Student: The target is UPF0102 protein A3A66_01450, from the unclassified Microgenomates group.

Target sequence: MKFVSSQQLPPKKLGDQGEVAARRLLENKGYRFLTGNFRTKFGEIDLIFQDREELVFVEVKARTKSEQGLPEEAVNRYKLATIERVAEFFMREHPQLPQLGRIDVVAIEEDTGQVRHLVNVTG

Starting minibinder: DDDDDDLDDESDREIMRELVRIARRARNSRDFKNQVRRLDIPRSRVIRMFRVLFRRLKENPGNSRLRYRLDVLRRVLKFYGTFAVLFLLR

In silico complex, binder last:
């Protein structure tokens, strides 16, 4: 059983808090936030940023430590392929943005608050 | 040889020639990947080459030689987890 602390906004879903934390982490690294919850009929991308001359498509994974080991292990090839497909659609619709992209994962362990940024997970 | 005078650096031109040679002769996708990996080309160099050729393609969108070379670079970039969209190609 888990409790959301009173210091956190009451999210509609647990994932909302994870996305807020991921956005703040990446903005603090100097990435420029473009949009969130970008959805197509093929799938959804949690967060999209620009890091210099690359677009960064971010999957946010928020898990309790007791449910699995390291959160990055849960992003499988099918999910990554889906993200890439949606990312390519986004890039085609915004030709003024960089034409190169990558997929990052932000893994959040809710029990400890540990946030890990896994750069370029398909490389 | 009519390789990429669109690339300013002679080392980049040599790399592009080798990548094209590999792309034309590789037996399959795995063979292509293995041969490219042996060249040990830095990711940043492939990105630089892609940007130069992409700028040139925007200046001359009908250039099929540039389109082919950009597609080869796009395939190489995938090995580094970088994907590219070539909106000028149909």
């Amino acid at each position: 059983m888990k409790f959301v602390s009173s210091q956190q906004l009451p999210p509609k879903k647990l994932g909302d808090q994870g996305e807020v934390a991921a956005r703040r982490l990446l903005e603090n690294k100097g990435y420029r936030f473009l949009t969130g919850n970008f959805r197509t009929k093929f799938g959804e991308i949690d967060l999209i940023f620009q890091d210099r001359e690359e677009l960064v498509f971010v999957e946010v994974k928020a898990r309790t430590k007791s449910e699995q080991g390291l959160p990055e292990e849960a992003v499988n090839r099918y999910k990554l392929a889906t993200i890439e497909r949606v990312a390519e659609f986004f890039m085609r619709e915004h030709p003024q943005l960089p034409q190169l992209g990558r997929i990052d994962v932000v893994a959040i362990e809710e029990d400890t608050g540990q946030v890990r940024h896994l750069v370029n997970v398909t490389g | 040889d009519d390789d990429d005078d669109d690339l300013d650096d002679e080392s980049d031109r040599e790399i592009m020639r080798e990548l094209v040679r590999i792309a034309r002769r590789a037996r399959n996708s795995r063979d292509f990947k293995n041969q490219v990996r042996r060249l040990d080309i830095p990711r940043s160099r492939v990105i630089r080459m892609f940007r130069v050729l992409f700028r040139r393609l925007k200046e001359n969108p009908g250039n099929s030689r540039l389109r082919y070379r950009l597609d080869v670079l796009r395939r190489v970039l995938k090995f580094y987890g970088t994907f590219a969209v070539l909106f000028l190609l149909r």

Tutor: Every structure and binding outcome here is a prediction, with no affinity measurement behind it.

Student: What does binder Thr82 to Asp do?

Tutor: Predicted binding is essentially unchanged. Thr82 lies against target Leu100, whereas Asp loses that contact and sits near the like-charged target Glu54, apparently at little cost. The starting design remains the reference.

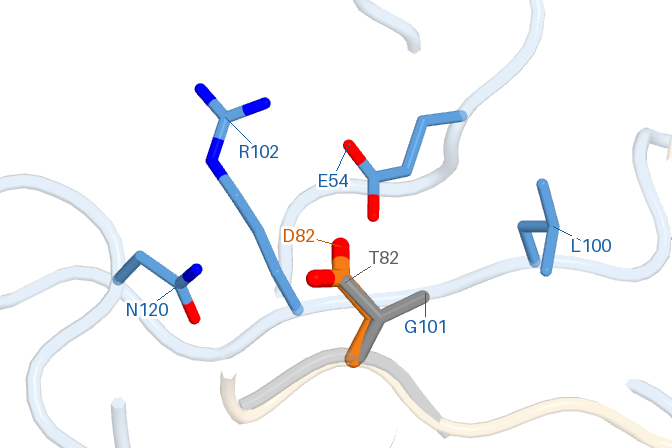
Thr82 to Asp near target Glu54 and Leu100, with old side chains gray, new ones orange and target residues blue. Here and below, any dashes link polar atoms that lie close in one sampled model; the text counts only contacts that most of the models share.

Student: What about binder Thr82 to Met, Phe83 to His and Val85 to Leu?

Tutor: This mutant underperforms in silico and is dropped. In the binder's loop, Phe83 nestles among target residues including Phe57, Met91 and Ile103. His gives those up while adding hydrogen bonds to target Glu84 and Thr122, and Leu85 loses target Glu88. Reduced nonpolar contact may explain it, though no substitution is isolated.

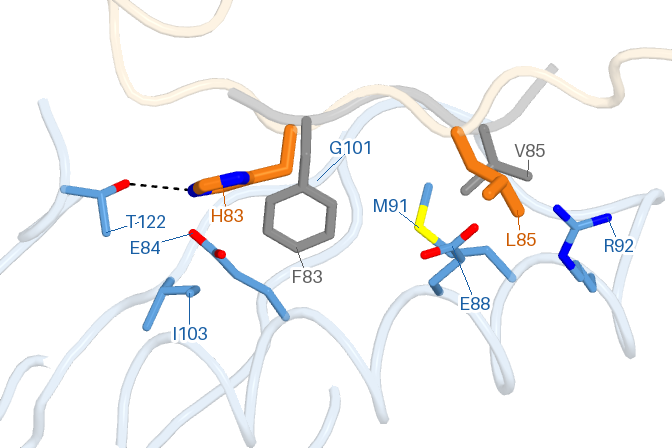
Phe83 to His and Val85 to Leu near target Glu84, Met91 and Thr122.

Student: And binder Ala84 to Phe?

Tutor: The predicted loss is large, so Ala stays. It only grazes target Gln99 and Leu100, and with Phe no reliable bound arrangement emerges. A ring may crowd this stretch, where both neighbors hydrogen-bond to the target's backbone.

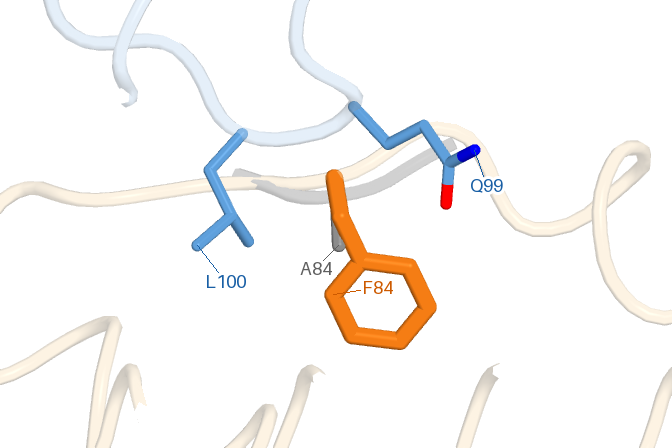
Ala84 to Phe beside target Gln99 and Leu100.

Student: How does binder Phe83 to Ile fare?

Tutor: It is predicted to boost binding and becomes the reference. Ile no longer reaches target Phe57, Ala87 or Arg102, but retains Met91, Ile103 and the backbone hydrogen bond with Gly101. A branched hydrocarbon may fit this hollow between helix and strand more comfortably.

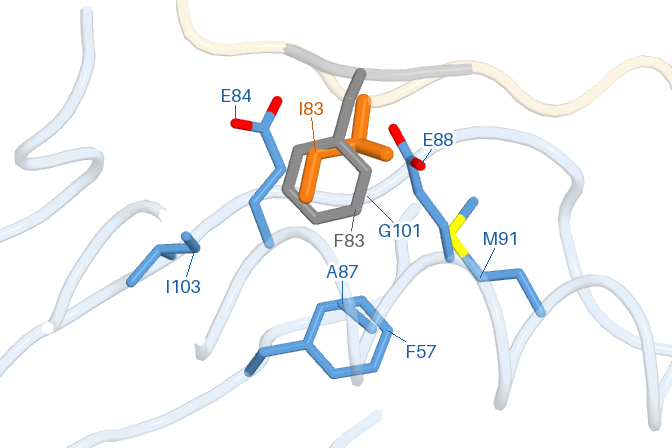
Phe83 to Ile among target Phe57, Met91 and Ile103.

Student: What follows from binder Phe79 to Gln, Gly81 to His, Ile83 to His and Val85 to Ser?

Tutor: A large predicted loss, and none is kept. Ile83 and Val85 both rest against target Met91, while the mutant cannot be placed with certainty. Making both polar plausibly removes the anchor, but the other substitutions could contribute.

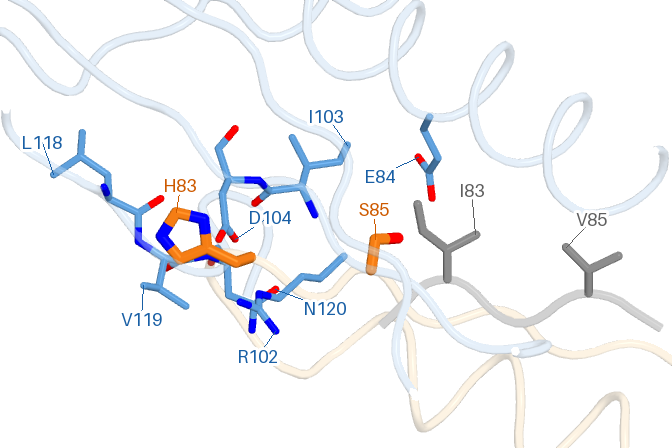
Ile83 to His and Val85 to Ser laid onto the earlier pose, with target Glu84, Arg102 and Ile103.

Student: And binder Thr82 to Val with Phe87 to Asn?

Tutor: The pair outperforms in silico, giving a new reference. Val82 still meets target Leu100. Asn87 keeps Phe's contacts with target Pro95 and Gln99, reaches Arg92, and hydrogen-bonds to Gln99 and the Met91 backbone. A small amide may suit this helix end, where backbone groups are exposed.

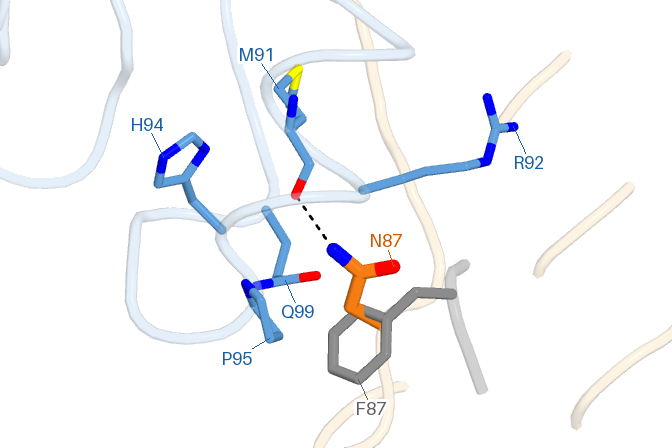
Phe87 to Asn near target Met91, Arg92, Pro95 and Gln99.

Student: What of binder Phe50 to Glu, Lys78 to Glu, Phe79 to Trp and Leu89 to Met?

Tutor: The calculation strongly disfavors them, so the reference stands. Glu50, in the binder's third helix, puts a charge where Phe met the nonpolar target Leu100, a likely penalty. Positions 78 and 89 also lose their target contacts, so the cause may be shared.

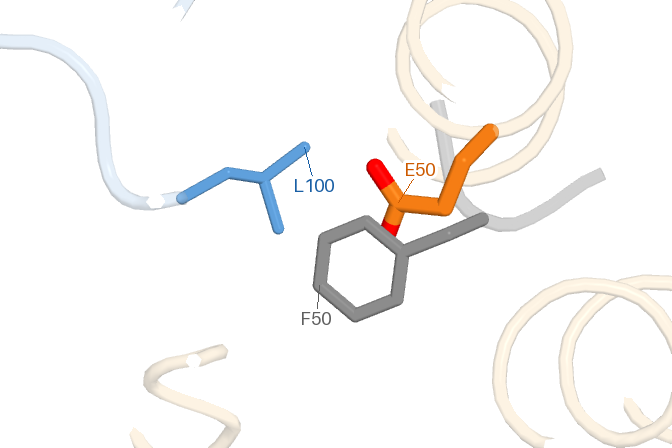
Phe50 to Glu beside target Leu100.

Student: And binder Asp4 to Glu, Arg69 to Gln, Val82 to Thr and Leu89 to Ala?

Tutor: Predicted binding holds level, and none is adopted. Positions 4 and 69 make no lasting target contact, Thr82 touches target Leu100 as Val does, and Ala89 loses target Pro95. This hints that Asn87 mattered more than Val82 earlier.

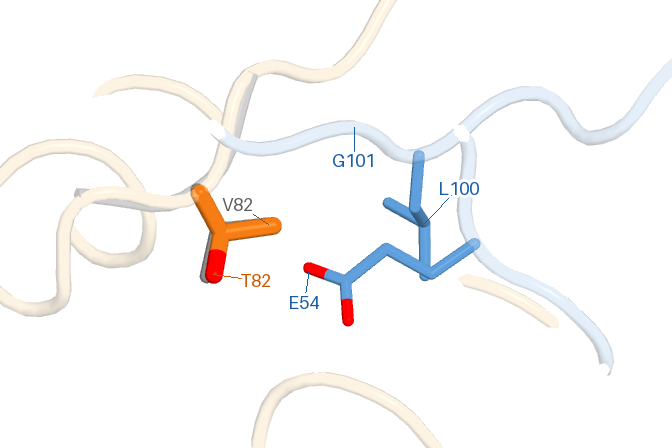
Val82 to Thr near target Glu54 and Leu100.

Student: How about binder Phe50 to Val, Phe54 to Ala, Arg74 to Phe and Leu89 to Gln?

Tutor: They are predicted to diminish binding and are discarded. The smaller residues at 50 and 54 no longer reach target Leu100 and Gln99, and Gln89 merely brushes target Pro95. Losing both rings probably outweighs removing the repulsion between binder Arg74 and target Arg92.

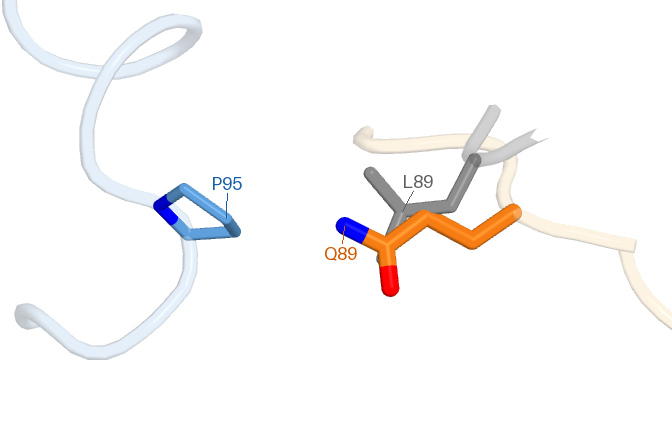
Leu89 to Gln near target Pro95, with the old binder laid onto the new pose.

Student: And binder Arg25 to Glu, Arg30 to Glu, Arg74 to Gln and Leu89 to Pro?

Tutor: The calculation sees little difference, leaving the reference in place. Positions 25 and 30 lie outside the interface. Arg74's repulsion disappears, as does Leu89's contact with target Pro95, which again looks dispensable.

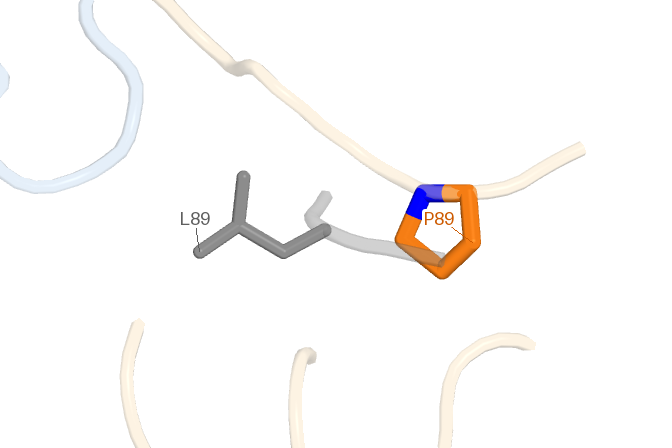
Leu89 to Pro, with the old binder laid onto the new pose and no target residue close enough to draw.

Student: What happens with binder Phe54 to Leu, Ile83 to Val and Asn87 to Asp?

Tutor: A predicted loss results, and they are set aside. Leu54 still touches target Gln99, but the shorter Val83 loses target Glu84, Glu88 and Ile103. Asp87 trades Asn's hydrogen bonds for a salt bridge with target Arg92, which seemingly cannot compensate.

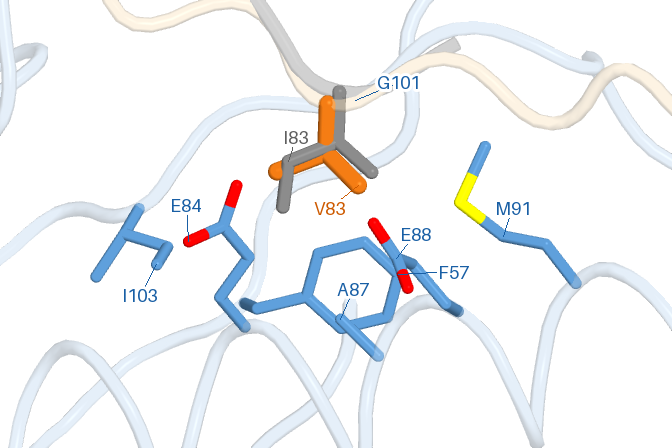
Ile83 to Val among target Glu84, Glu88, Met91 and Ile103.

Student: And binder Lys58 to Glu?

Tutor: It is neutral in silico and not retained. Neither side chain engages the target consistently, which probably explains the indifference to charge.

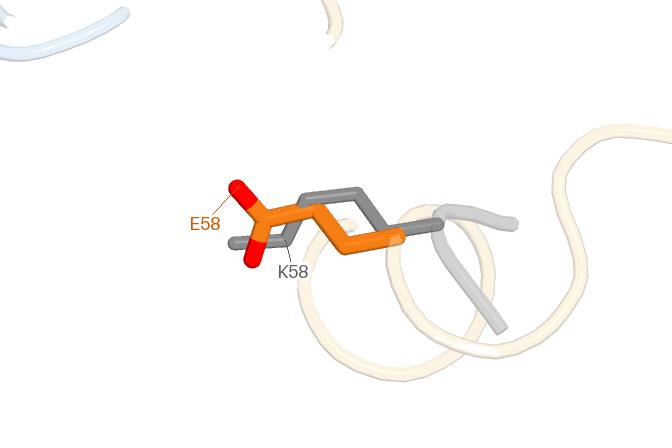
Lys58 to Glu, with no target residue close enough to draw.

Student: What about binder Phe54 to Tyr, Leu86 to Ile and Leu88 to Ile?

Tutor: The calculation favors this mutant, making it the reference. Tyr54 keeps a ring against target Gln99, while positions 86 and 88 have little or no target contact. Binder Arg74 gains a salt bridge with target Glu88, but Asn87 loses some contacts, so the cause is unclear.

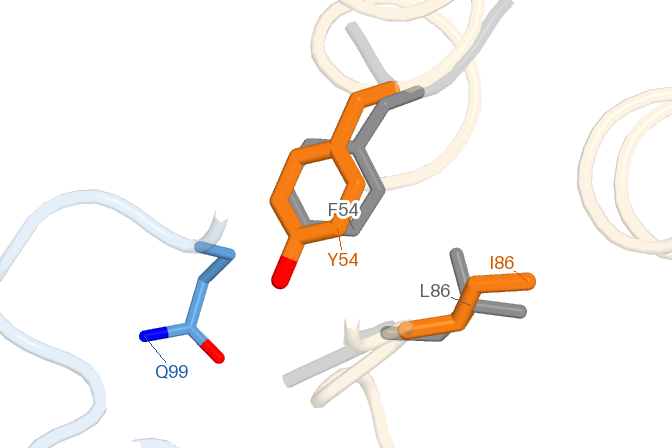
Phe54 to Tyr and Leu86 to Ile near target Gln99.

Student: And binder Asn34 to Arg, Ile47 to Gly, Leu70 to Ala and Lys78 to Arg?

Tutor: They bring a predicted gain and join the reference. Binder Gly81 regains a backbone hydrogen bond to target Thr122, yet the salt bridges from binder positions 74 and 78 to target Glu88 and Glu84 vanish. Positions 34, 47 and 70 scarcely engage the target, if at all, so contacts leave the gain largely unexplained.

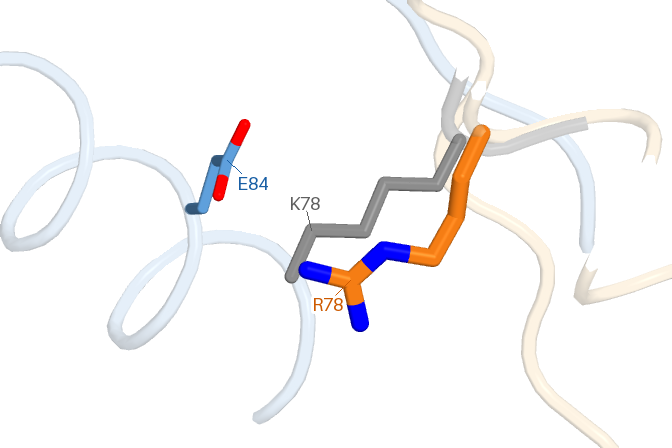
Lys78 to Arg near target Glu84.

Student: What does binder Phe50 to Ile do?

Tutor: It is predicted to diminish binding sharply, so Phe stays. Ile still touches target Leu100, although neighboring binder Arg51 no longer does. Being nonpolar seems insufficient here, and the ring's size or flat shape may matter.

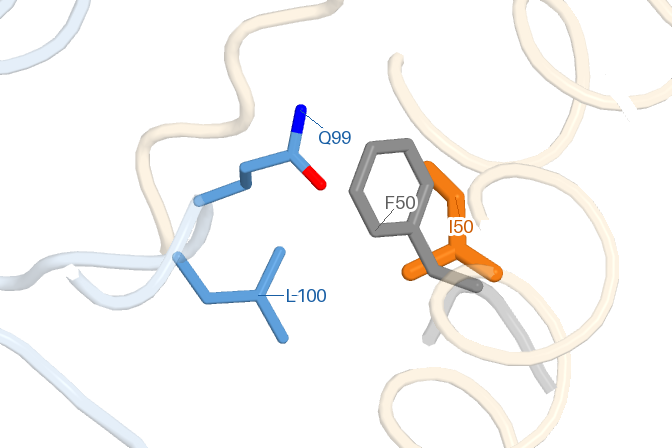
Phe50 to Ile beside target Gln99 and Leu100.

Student: And binder Tyr80 to Met, Val82 to Thr, Ala84 to Tyr and Val85 to Pro?

Tutor: This mutant underperforms badly in silico and is dropped. Met80 and Thr82 preserve their contacts. Pro85, lacking an amide hydrogen, loses Val's backbone bond with target Gln99, along with its Glu88 and Arg92 contacts. Tyr84 puts a ring against target Leu100, echoing Phe84. Either could be responsible.

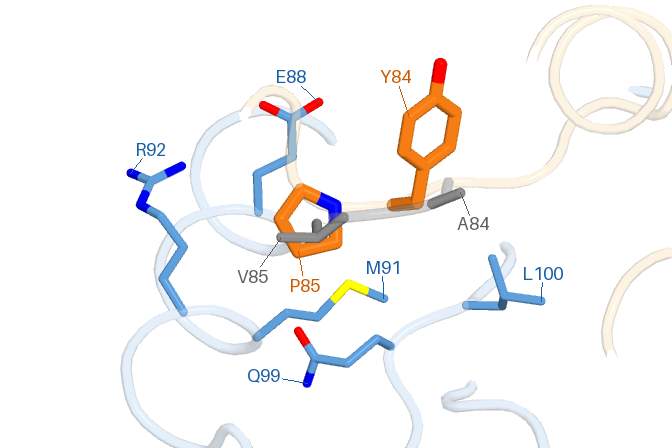
Ala84 to Tyr and Val85 to Pro near target Arg92, Gln99 and Leu100.

Student: Which design is best overall?

Tutor: The reference that gained Arg34, Gly47, Ala70 and Arg78. It far outperforms the start in silico, and its interface is modelled with confidence.

Final sequence: DDDDDDLDDESDREIMRELVRIARRARNSRDFKRQVRRLDIPRSRVGRMFRVLYRRLKENPGNSRLRYRADVLRRVLRFYGVIAVINILR

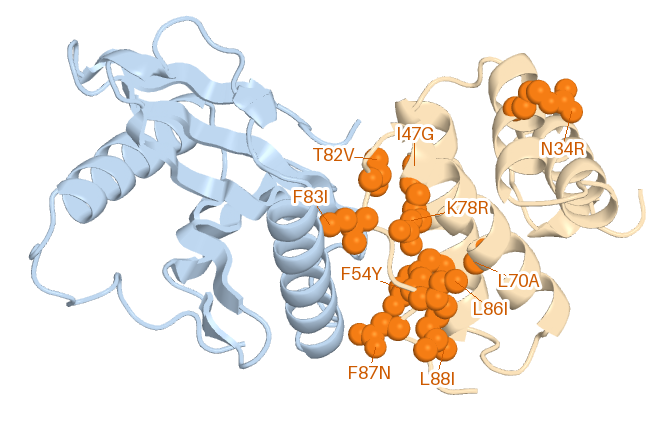
The final complex, with the target pale blue, the binder pale orange and side chains that differ from the start as orange spheres.

Student: What does this target want from a binder?

Tutor: The predictions favor a loop whose backbone pairs with target Gln99 and Gly101, carrying nonpolar side chains toward Met91. On the binder, that means Ile83 and Val85, with a small Ala84 between them and probably Asn87 at the target's helix end. The third helix supplies Phe50 against target Leu100 and preferably a ring at 54 against Gln99. Binder positions 58, 82 and 89 appear tolerant.

The calculation argues against replacing Phe50 or putting a ring at 84. Less certainly, because they come with other substitutions, it disfavors His or Val at 83 and Ser or Pro at 85.